The starting design is an antibody Fv that lies across the β-strands of the Ras-associating domain of mouse afadin.

Target sequence: FHGVMRFYFQDKAAGNFATKCIRVSSTATTQDVIETLAEKFRPDMRMLSSPKYSLYEVHVSGERRLDIDEKPLVVQLNWNKDDREGRFVLKNEND

Starting design: VH: QITLKESGPTLVKPTQTLTLTCTFSGFPQLTEYQRISWIRQPPGKALEWLASIDHDDKKLYNPSLKSRLTVTKDTSKNQVVLTMTNMDPVDTATYYCARQDFGTFDYWGQGTLVTVSS VL: DIQMTQSPSSLSTSVGDRVTITCRASQDVDEPLAWYQQKPGKAPKLLIYDADRLRSGVASRFSGSGSGTDFTFTISSLQPEDVATYFCQQNSRRPFTFGQGTKLEIK

Predicted starting complex, target first:
Amino acid sequence: FHGVMRFYFQDKAAGNFATKCIRVSSTATTQDVIETLAEKFRPDMRMLSSPKYSLYEVHVSGERRLDIDEKPLVVQLNWNKDDREGRFVLKNEND
Amino acid sequence: QITLKESGPTLVKPTQTLTLTCTFSGFPQLTEYQRISWIRQPPGKALEWLASIDHDDKKLYNPSLKSRLTVTKDTSKNQVVLTMTNMDPVDTATYYCARQDFGTFDYWGQGTLVTVSS
Amino acid sequence: DIQMTQSPSSLSTSVGDRVTITCRASQDVDEPLAWYQQKPGKAPKLLIYDADRLRSGVASRFSGSGSGTDFTFTISSLQPEDVATYFCQQNSRRPFTFGQGTKLEIK
Repeated sequence: FHGVMRFYFQDKAAGNFATKCIRVSSTATTQDVIETLAEKFRPDMRMLSSPKYSLYEVHVSGERRLDIDEKPLVVQLNWNKDDREGRFVLKNEND
Repeated sequence: QITLKESGPTLVKPTQTLTLTCTFSGFPQLTEYQRISWIRQPPGKALEWLASIDHDDKKLYNPSLKSRLTVTKDTSKNQVVLTMTNMDPVDTATYYCARQDFGTFDYWGQGTLVTVSS
Repeated sequence: DIQMTQSPSSLSTSVGDRVTITCRASQDVDEPLAWYQQKPGKAPKLLIYDADRLRSGVASRFSGSGSGTDFTFTISSLQPEDVATYFCQQNSRRPFTFGQGTKLEIK
């Protein structure tokens, strides 16, 4: 099955938070999602010796990096349904 | 409990420099997604964002006011300080500090009214 | 700068009525759009972020929708405690800008 997921990226140069919604398969891995998001957020950076991206889930209580083989849609479905503050954040690990 | 509180003078003469302090508590430190921001509201008018400072001391300023604004942070005191030079009667407003989280202002101080008058 | 234009500027309606307030951006702001409630003499209170996400602890009668330039804030059934001024705010581009507000009253 598929779901729509919302992802955040901080544009540190502009000081903004960008968001993108993408349709994600329940079998799509973190790596699959990162590749899609890198194209949508920073398509010009994809072709260089690119920054290394990681995907995080961010909650009021803290954050966790998703392992490359996790399935982000399944992770989202397992969130506490009272959690209105949970977010997925794409981070450039090169800073 | 997350709180923010503005302090500083309530009356300033034209041309003087305004200095306001925001003291905050209830969160251990800013995350990389968070800033402390200053926003003002003239009586009966829209809110206007002034400046923000993040966990790494990166400063953001409203371009229309950038030459007049300075924001600094003292993490050891949980304080953020706004300085605004060359005050004019049109700058009369309630000044708020707020926590900015992912770009939205989720906790606000009560505000302090600053009147600029001779 | 992105101007945020709210409509209507004021609205008077009855308890239990559905309330709709619109916010139009002068440029595409995508989804980073928030809604705030402000009562006289008080600081704004964040209700909705990212156009349609309800902040924790906010009553479910409040909702938002839209993307790009046209955004809608809805109160499904007006309660007496909802008398306030409501503002939109974009956080897509600096300077972060606010609508001038919609004053909501009960008949």

Heavy-chain Tyr33 and Phe102 cover a hydrophobic patch around target Phe17, Val58 and Val89, while acidic residues of both chains pair with target Arg6, Lys20, Arg87 and Lys91. Numbering is sequential along each chain. Structures and outcomes alike are computed rather than measured, with each substitution's effect inferred from a model's assessment of the interface. Each trial modifies the baseline, the best design so far, and only improvements are carried forward.

The first trial combines light-chain Tyr49Asp, Asp52Tyr and Arg53Glu, and is predicted to bind worse. The salt bridge to target Arg6 passes from light-chain position 52 to 53, but hydrogen bonds to target Tyr8 and the backbone of Arg84 and Gly86 disappear, as does the tyrosine's packing against target Arg87. No single substitution can be blamed.

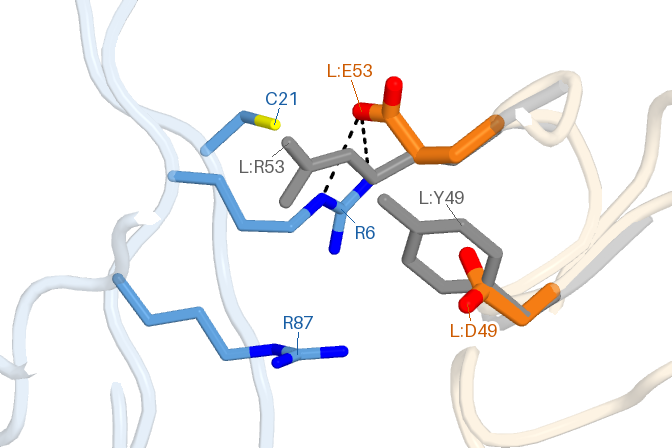
Light-chain Arg53Glu and Tyr49Asp near target Arg6 and Arg87, with the old binder overlaid on the new pose, old side chains gray, new ones orange and target residues blue. In every panel, a dashed line is a polar contact in that particular model; the description keeps to bonds found in a majority of the models.

Light-chain Ser56Arg leaves predicted affinity essentially unchanged. The serine lies against target Arg84 and bonds through its backbone to Glu85, whereas the arginine reaches the backbone of target Asp82, apparently an even exchange.

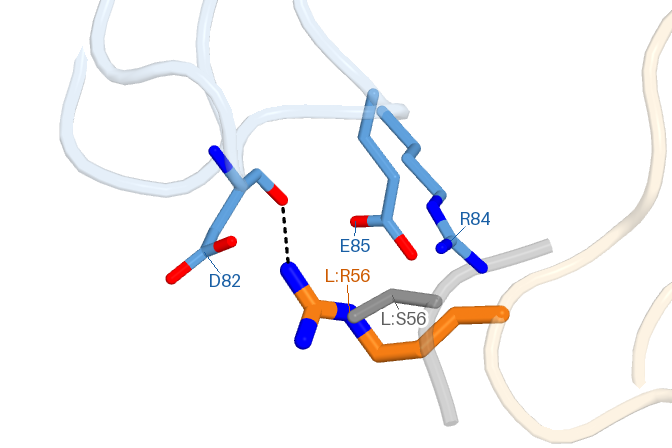
Light-chain Ser56Arg beside target Asp82, Arg84 and Glu85.

The calculation is indifferent to light-chain Asp50Ser. Serine keeps the hydrogen bond to target Tyr8 and packs against Arg6 instead of the tyrosine, suggesting that a small polar group suffices in this baseline.

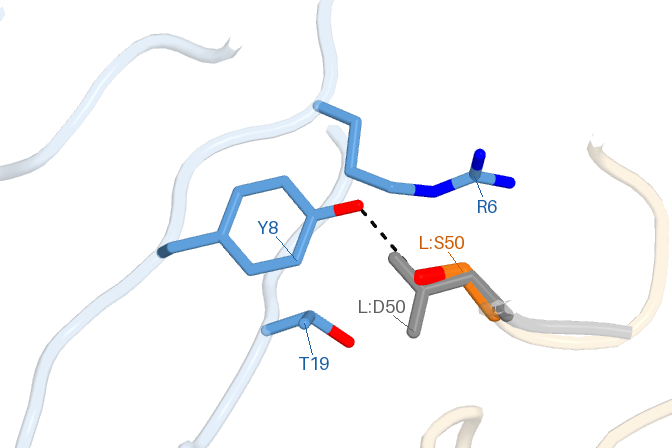
Light-chain Asp50Ser with target Arg6, Tyr8 and Thr19.

Light-chain Pro32Thr performs about as well as the baseline in silico. Proline only grazes target Phe17 and Thr19, while threonine settles against Ala18 and Thr19. Packing lost elsewhere, on target Val58 and Arg87, may offset that gain.

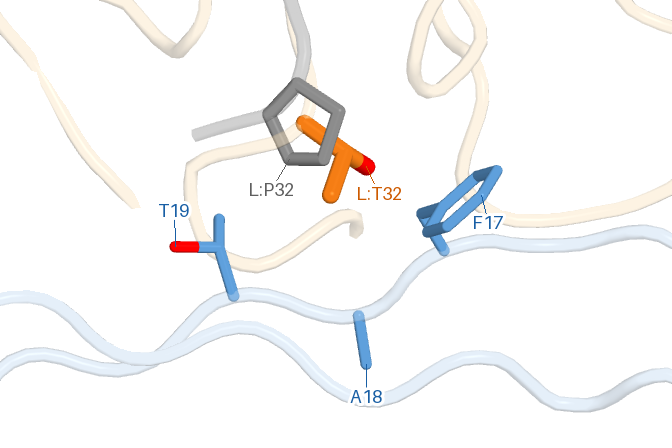
Light-chain Pro32Thr alongside target Phe17, Ala18 and Thr19.

With light-chain Glu31Leu, predicted affinity holds steady. A salt bridge to target Arg6 and a hydrogen bond to Thr19 give way to nonpolar contact with the same residues, so this charge seems dispensable.

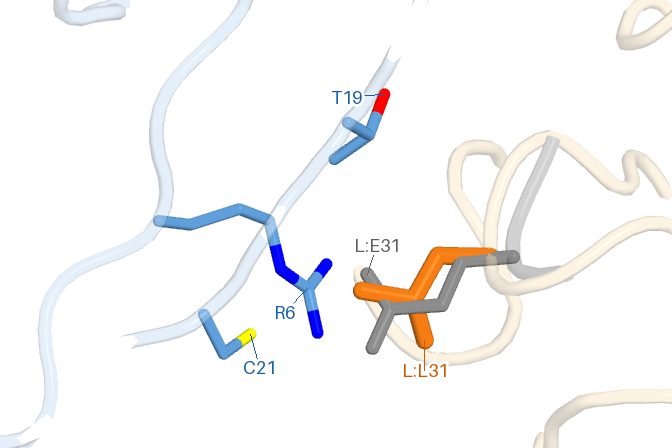
Light-chain Glu31Leu near target Arg6, Thr19 and Cys21.

Light-chain Arg53Tyr is probably disfavored by the calculation. The ring still rests on target Arg6 and removes a positive charge from beside Arg6 and Arg87, but it makes none of the arginine's hydrogen bonds to target Tyr8, Arg84 and Gly86. It may retain the cost of bulk without the polar compensation.

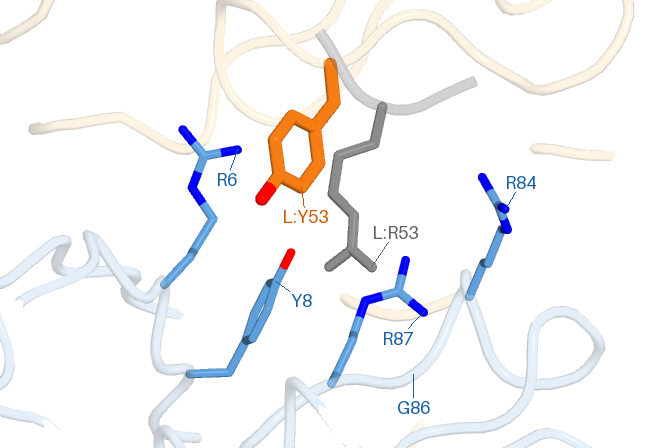
Light-chain Arg53Tyr among target Arg6, Tyr8, Arg84, Gly86 and Arg87.

Heavy-chain Leu60Arg together with light-chain Arg53Ile and Arg94Tyr underperforms in silico. The new heavy-chain arginine takes over a hydrogen bond to the backbone of target Ala14, while the tyrosine lies against Ala14 and Gly15. The isoleucine touches target Arg6 without hydrogen bonding, echoing the preceding trial, though its share of the decline is unknown.

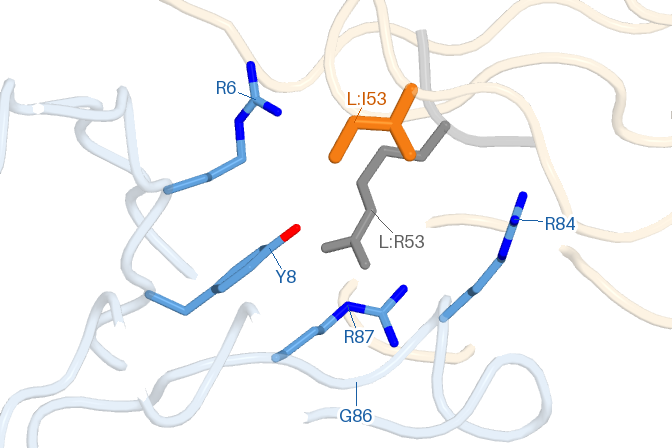
Light-chain Arg53Ile among target Arg6, Tyr8, Arg84, Gly86 and Arg87.

With light-chain Arg53Thr, predicted affinity increases slightly, and this design becomes the baseline. Threonine makes no persistent target contact. Like tyrosine, it gives up the hydrogen bonds and removes the charge near target Arg6 and Arg87, so neither change alone explains the result. Its smaller size may let it relieve the repulsion without crowding target Arg6.

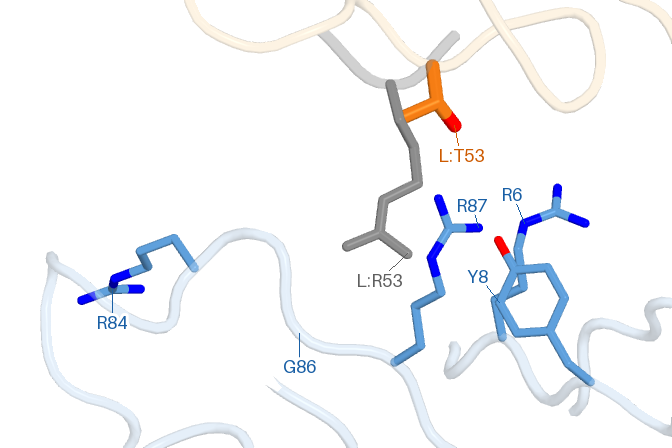
Light-chain Arg53Thr with target Arg6, Tyr8, Arg84, Gly86 and Arg87.

Heavy-chain Phe102Arg is predicted to bind far worse. Phenylalanine nestles among target Tyr8, Phe17, Arg87 and Val89, whereas the arginine variant cannot be placed reliably on the target. A positive charge is presumably ill suited to a largely hydrophobic site bordered by another arginine.

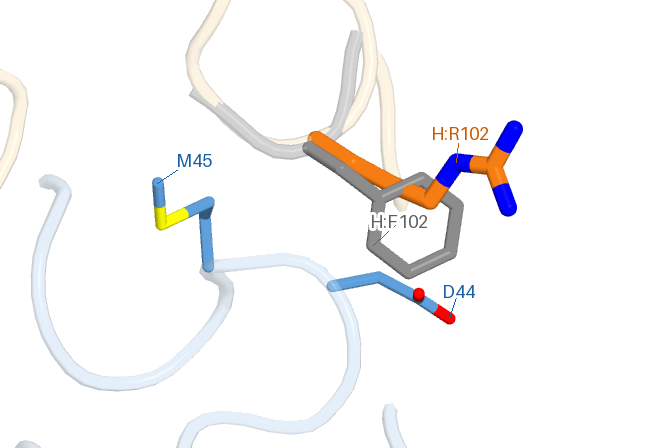
Heavy-chain Phe102Arg with target Asp44 and Met45, the old binder overlaid on the new pose.

Light-chain Asp52Tyr makes little difference to predicted affinity. In this baseline the aspartate scarcely reaches target Arg6, and the tyrosine's hydrogen bond to that residue brings no evident benefit alone.

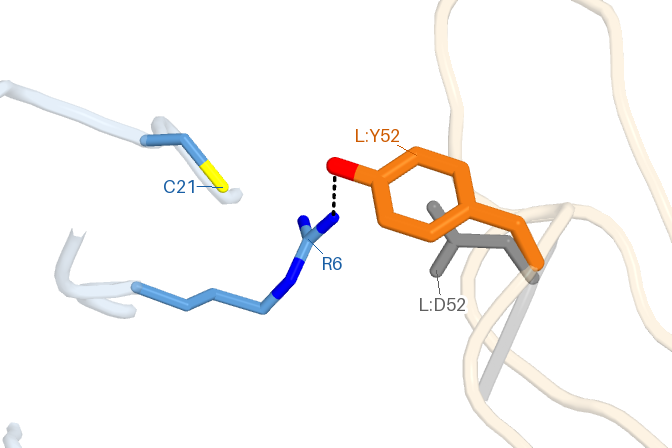
Light-chain Asp52Tyr near target Arg6 and Cys21.

Combining heavy-chain Leu60Phe with light-chain Pro32Gln and Asp52Tyr is favored by the calculation, and all three enter the baseline. Where proline rested on target Thr19, glutamine hydrogen-bonds to the backbone of Phe17, a natural partner for an amide. The tyrosine again bonds to target Arg6, which also gains a salt bridge from light-chain Asp50, while the new phenylalanine has no lasting target contact. The glutamine is a plausible contributor, but no variant isolates it.

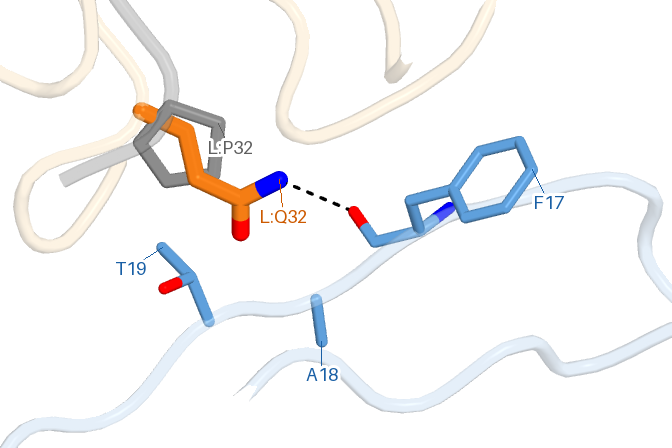
Light-chain Pro32Gln alongside target Phe17, Ala18 and Thr19.

When heavy-chain Lys58Glu and Phe102Tyr accompany light-chain Asp50Ser, predicted affinity is far lower. Heavy-chain position 58 has no steady contact either way, and the tyrosine keeps the phenylalanine's packing partners, although its hydroxyl may be costly to bury. The serine trades the aspartate's bonds to target Arg6 and Tyr8 for one to the Thr19 backbone. Since it was tolerated earlier, any harm it does would depend on its new context.

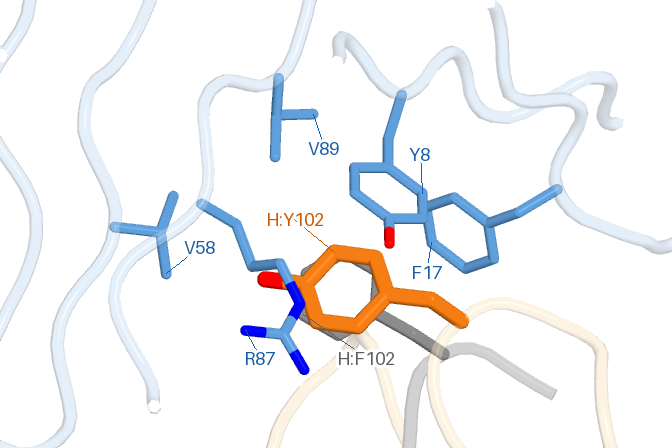
Heavy-chain Phe102Tyr among target Tyr8, Phe17, Val58, Arg87 and Val89.

Light-chain Asn91Tyr is disfavored by the calculation. This previously unengaged position gains a backbone hydrogen bond to target Asn16, but packing elsewhere on target Tyr8, Glu63 and Glu85 is lost. The larger ring may disturb how the Fv sits.

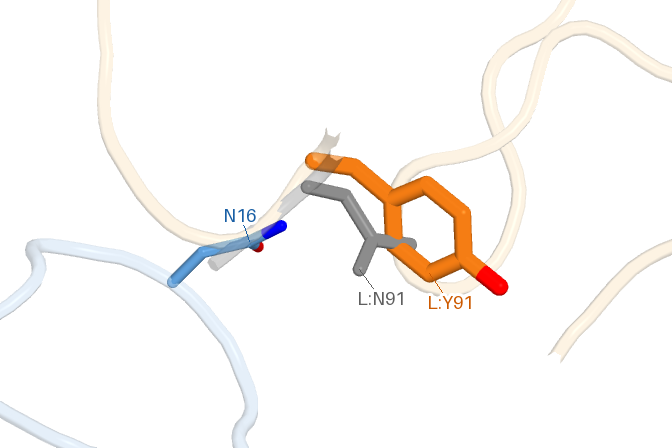
Light-chain Asn91Tyr beside target Asn16.

Heavy-chain Tyr33His and Lys58Trp, with light-chain Asp30Tyr, underperform by a wide margin in silico. Histidine still touches target Phe17 and Val58, but loses Val89 and the hydrogen bonds to Glu63 and Lys91. The light-chain salt bridge to target Lys20 also goes. Either loss could matter, and the tryptophan's new contact with target Lys12 evidently does not compensate.

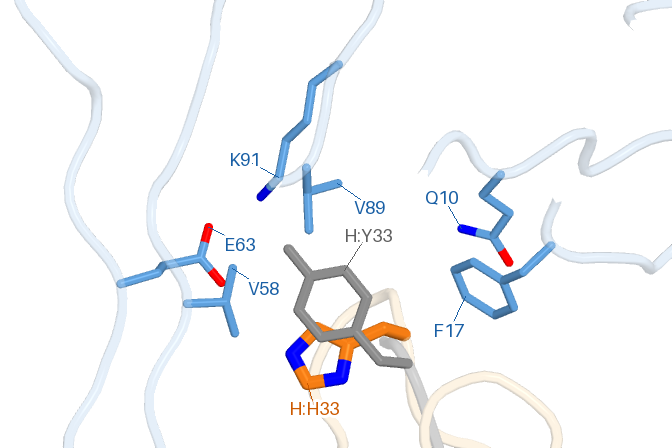
Heavy-chain Tyr33His among target Phe17, Val58, Glu63, Val89 and Lys91.

With heavy-chain Asp101Leu and light-chain Tyr52Asp and Arg94Tyr, predicted affinity decreases. Leucine forfeits the salt bridge to target Arg87. The restored aspartate pairs with target Arg6 as light-chain Glu31 lets go of it, and the new tyrosine keeps the contacts with target Gly15 while adding Asn16. Leaving target Arg87 without its partner is a possible cause, though untested alone.

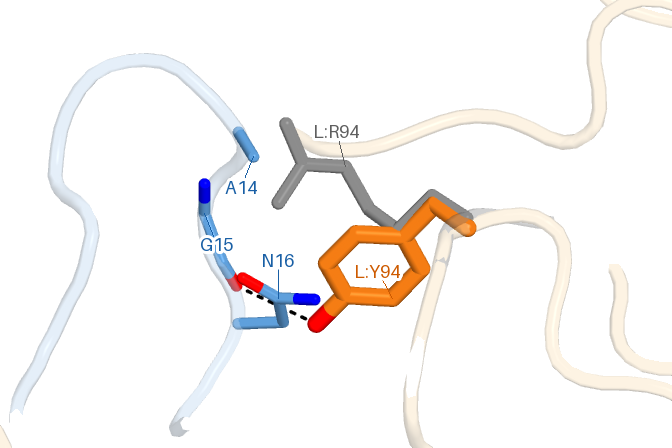
Light-chain Arg94Tyr near target Ala14, Gly15 and Asn16.

Light-chain Arg94Leu is predicted to bind better and is retained. Arginine hydrogen-bonded to the backbone of target Gly15 and lay against it. Leucine preserves that packing, and its own backbone bonds to that of target Ala14. A compact nonpolar side chain may allow the main chains to fit together more closely.

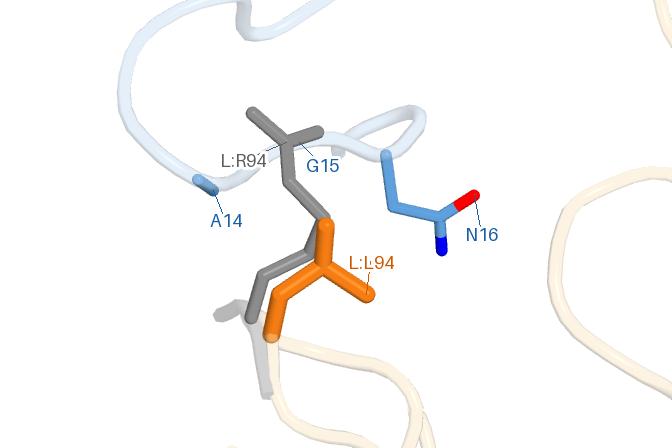
Light-chain Arg94Leu near target Ala14, Gly15 and Asn16.

This design is the best overall, carrying heavy-chain Leu60Phe and light-chain Pro32Gln, Asp52Tyr, Arg53Thr and Arg94Leu. Its predicted affinity is far higher than the starting design's, and its interface is modelled with confidence.

Final design: VH: QITLKESGPTLVKPTQTLTLTCTFSGFPQLTEYQRISWIRQPPGKALEWLASIDHDDKKFYNPSLKSRLTVTKDTSKNQVVLTMTNMDPVDTATYYCARQDFGTFDYWGQGTLVTVSS VL: DIQMTQSPSSLSTSVGDRVTITCRASQDVDEQLAWYQQKPGKAPKLLIYDAYTLRSGVASRFSGSGSGTDFTFTISSLQPEDVATYFCQQNSRLPFTFGQGTKLEIK

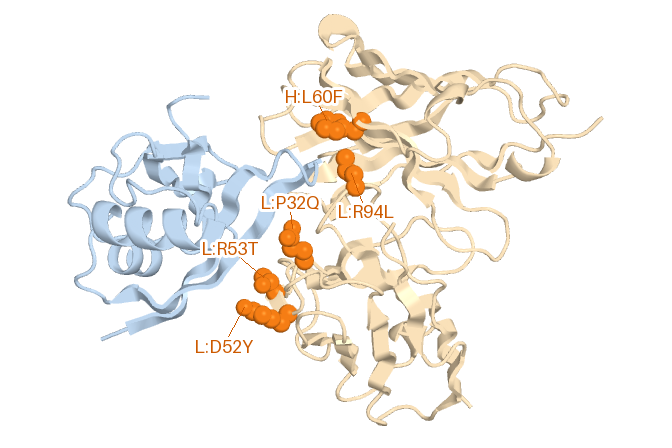
The final complex, with the target pale blue, the binder pale orange and side chains that differ from the start as orange spheres.

The predictions favor an aromatic core, with heavy-chain Phe102 and Tyr33 covering target Phe17 and Val89 and the tyrosine also bonding to target Glu63 and Lys91. Around it, acids meet the target's basic residues: heavy-chain Asp101 at Arg87, light-chain Asp30 at Lys20, and light-chain Glu31 and Asp50 at Arg6, although the last two were individually replaceable in the starting design. In the light chain, the calculation prefers a small neutral threonine at 53 and leucine at 94. It also favors hydrogen-bonding light-chain Gln32 and Tyr52, shown only as a set with heavy-chain Phe60. It argues against arginine at heavy-chain 102, and against a bulky ring at light-chain 91 and probably 53. Combinations that alter the core aromatics or remove the surrounding salt bridges also fare poorly in silico, even when they add contacts elsewhere.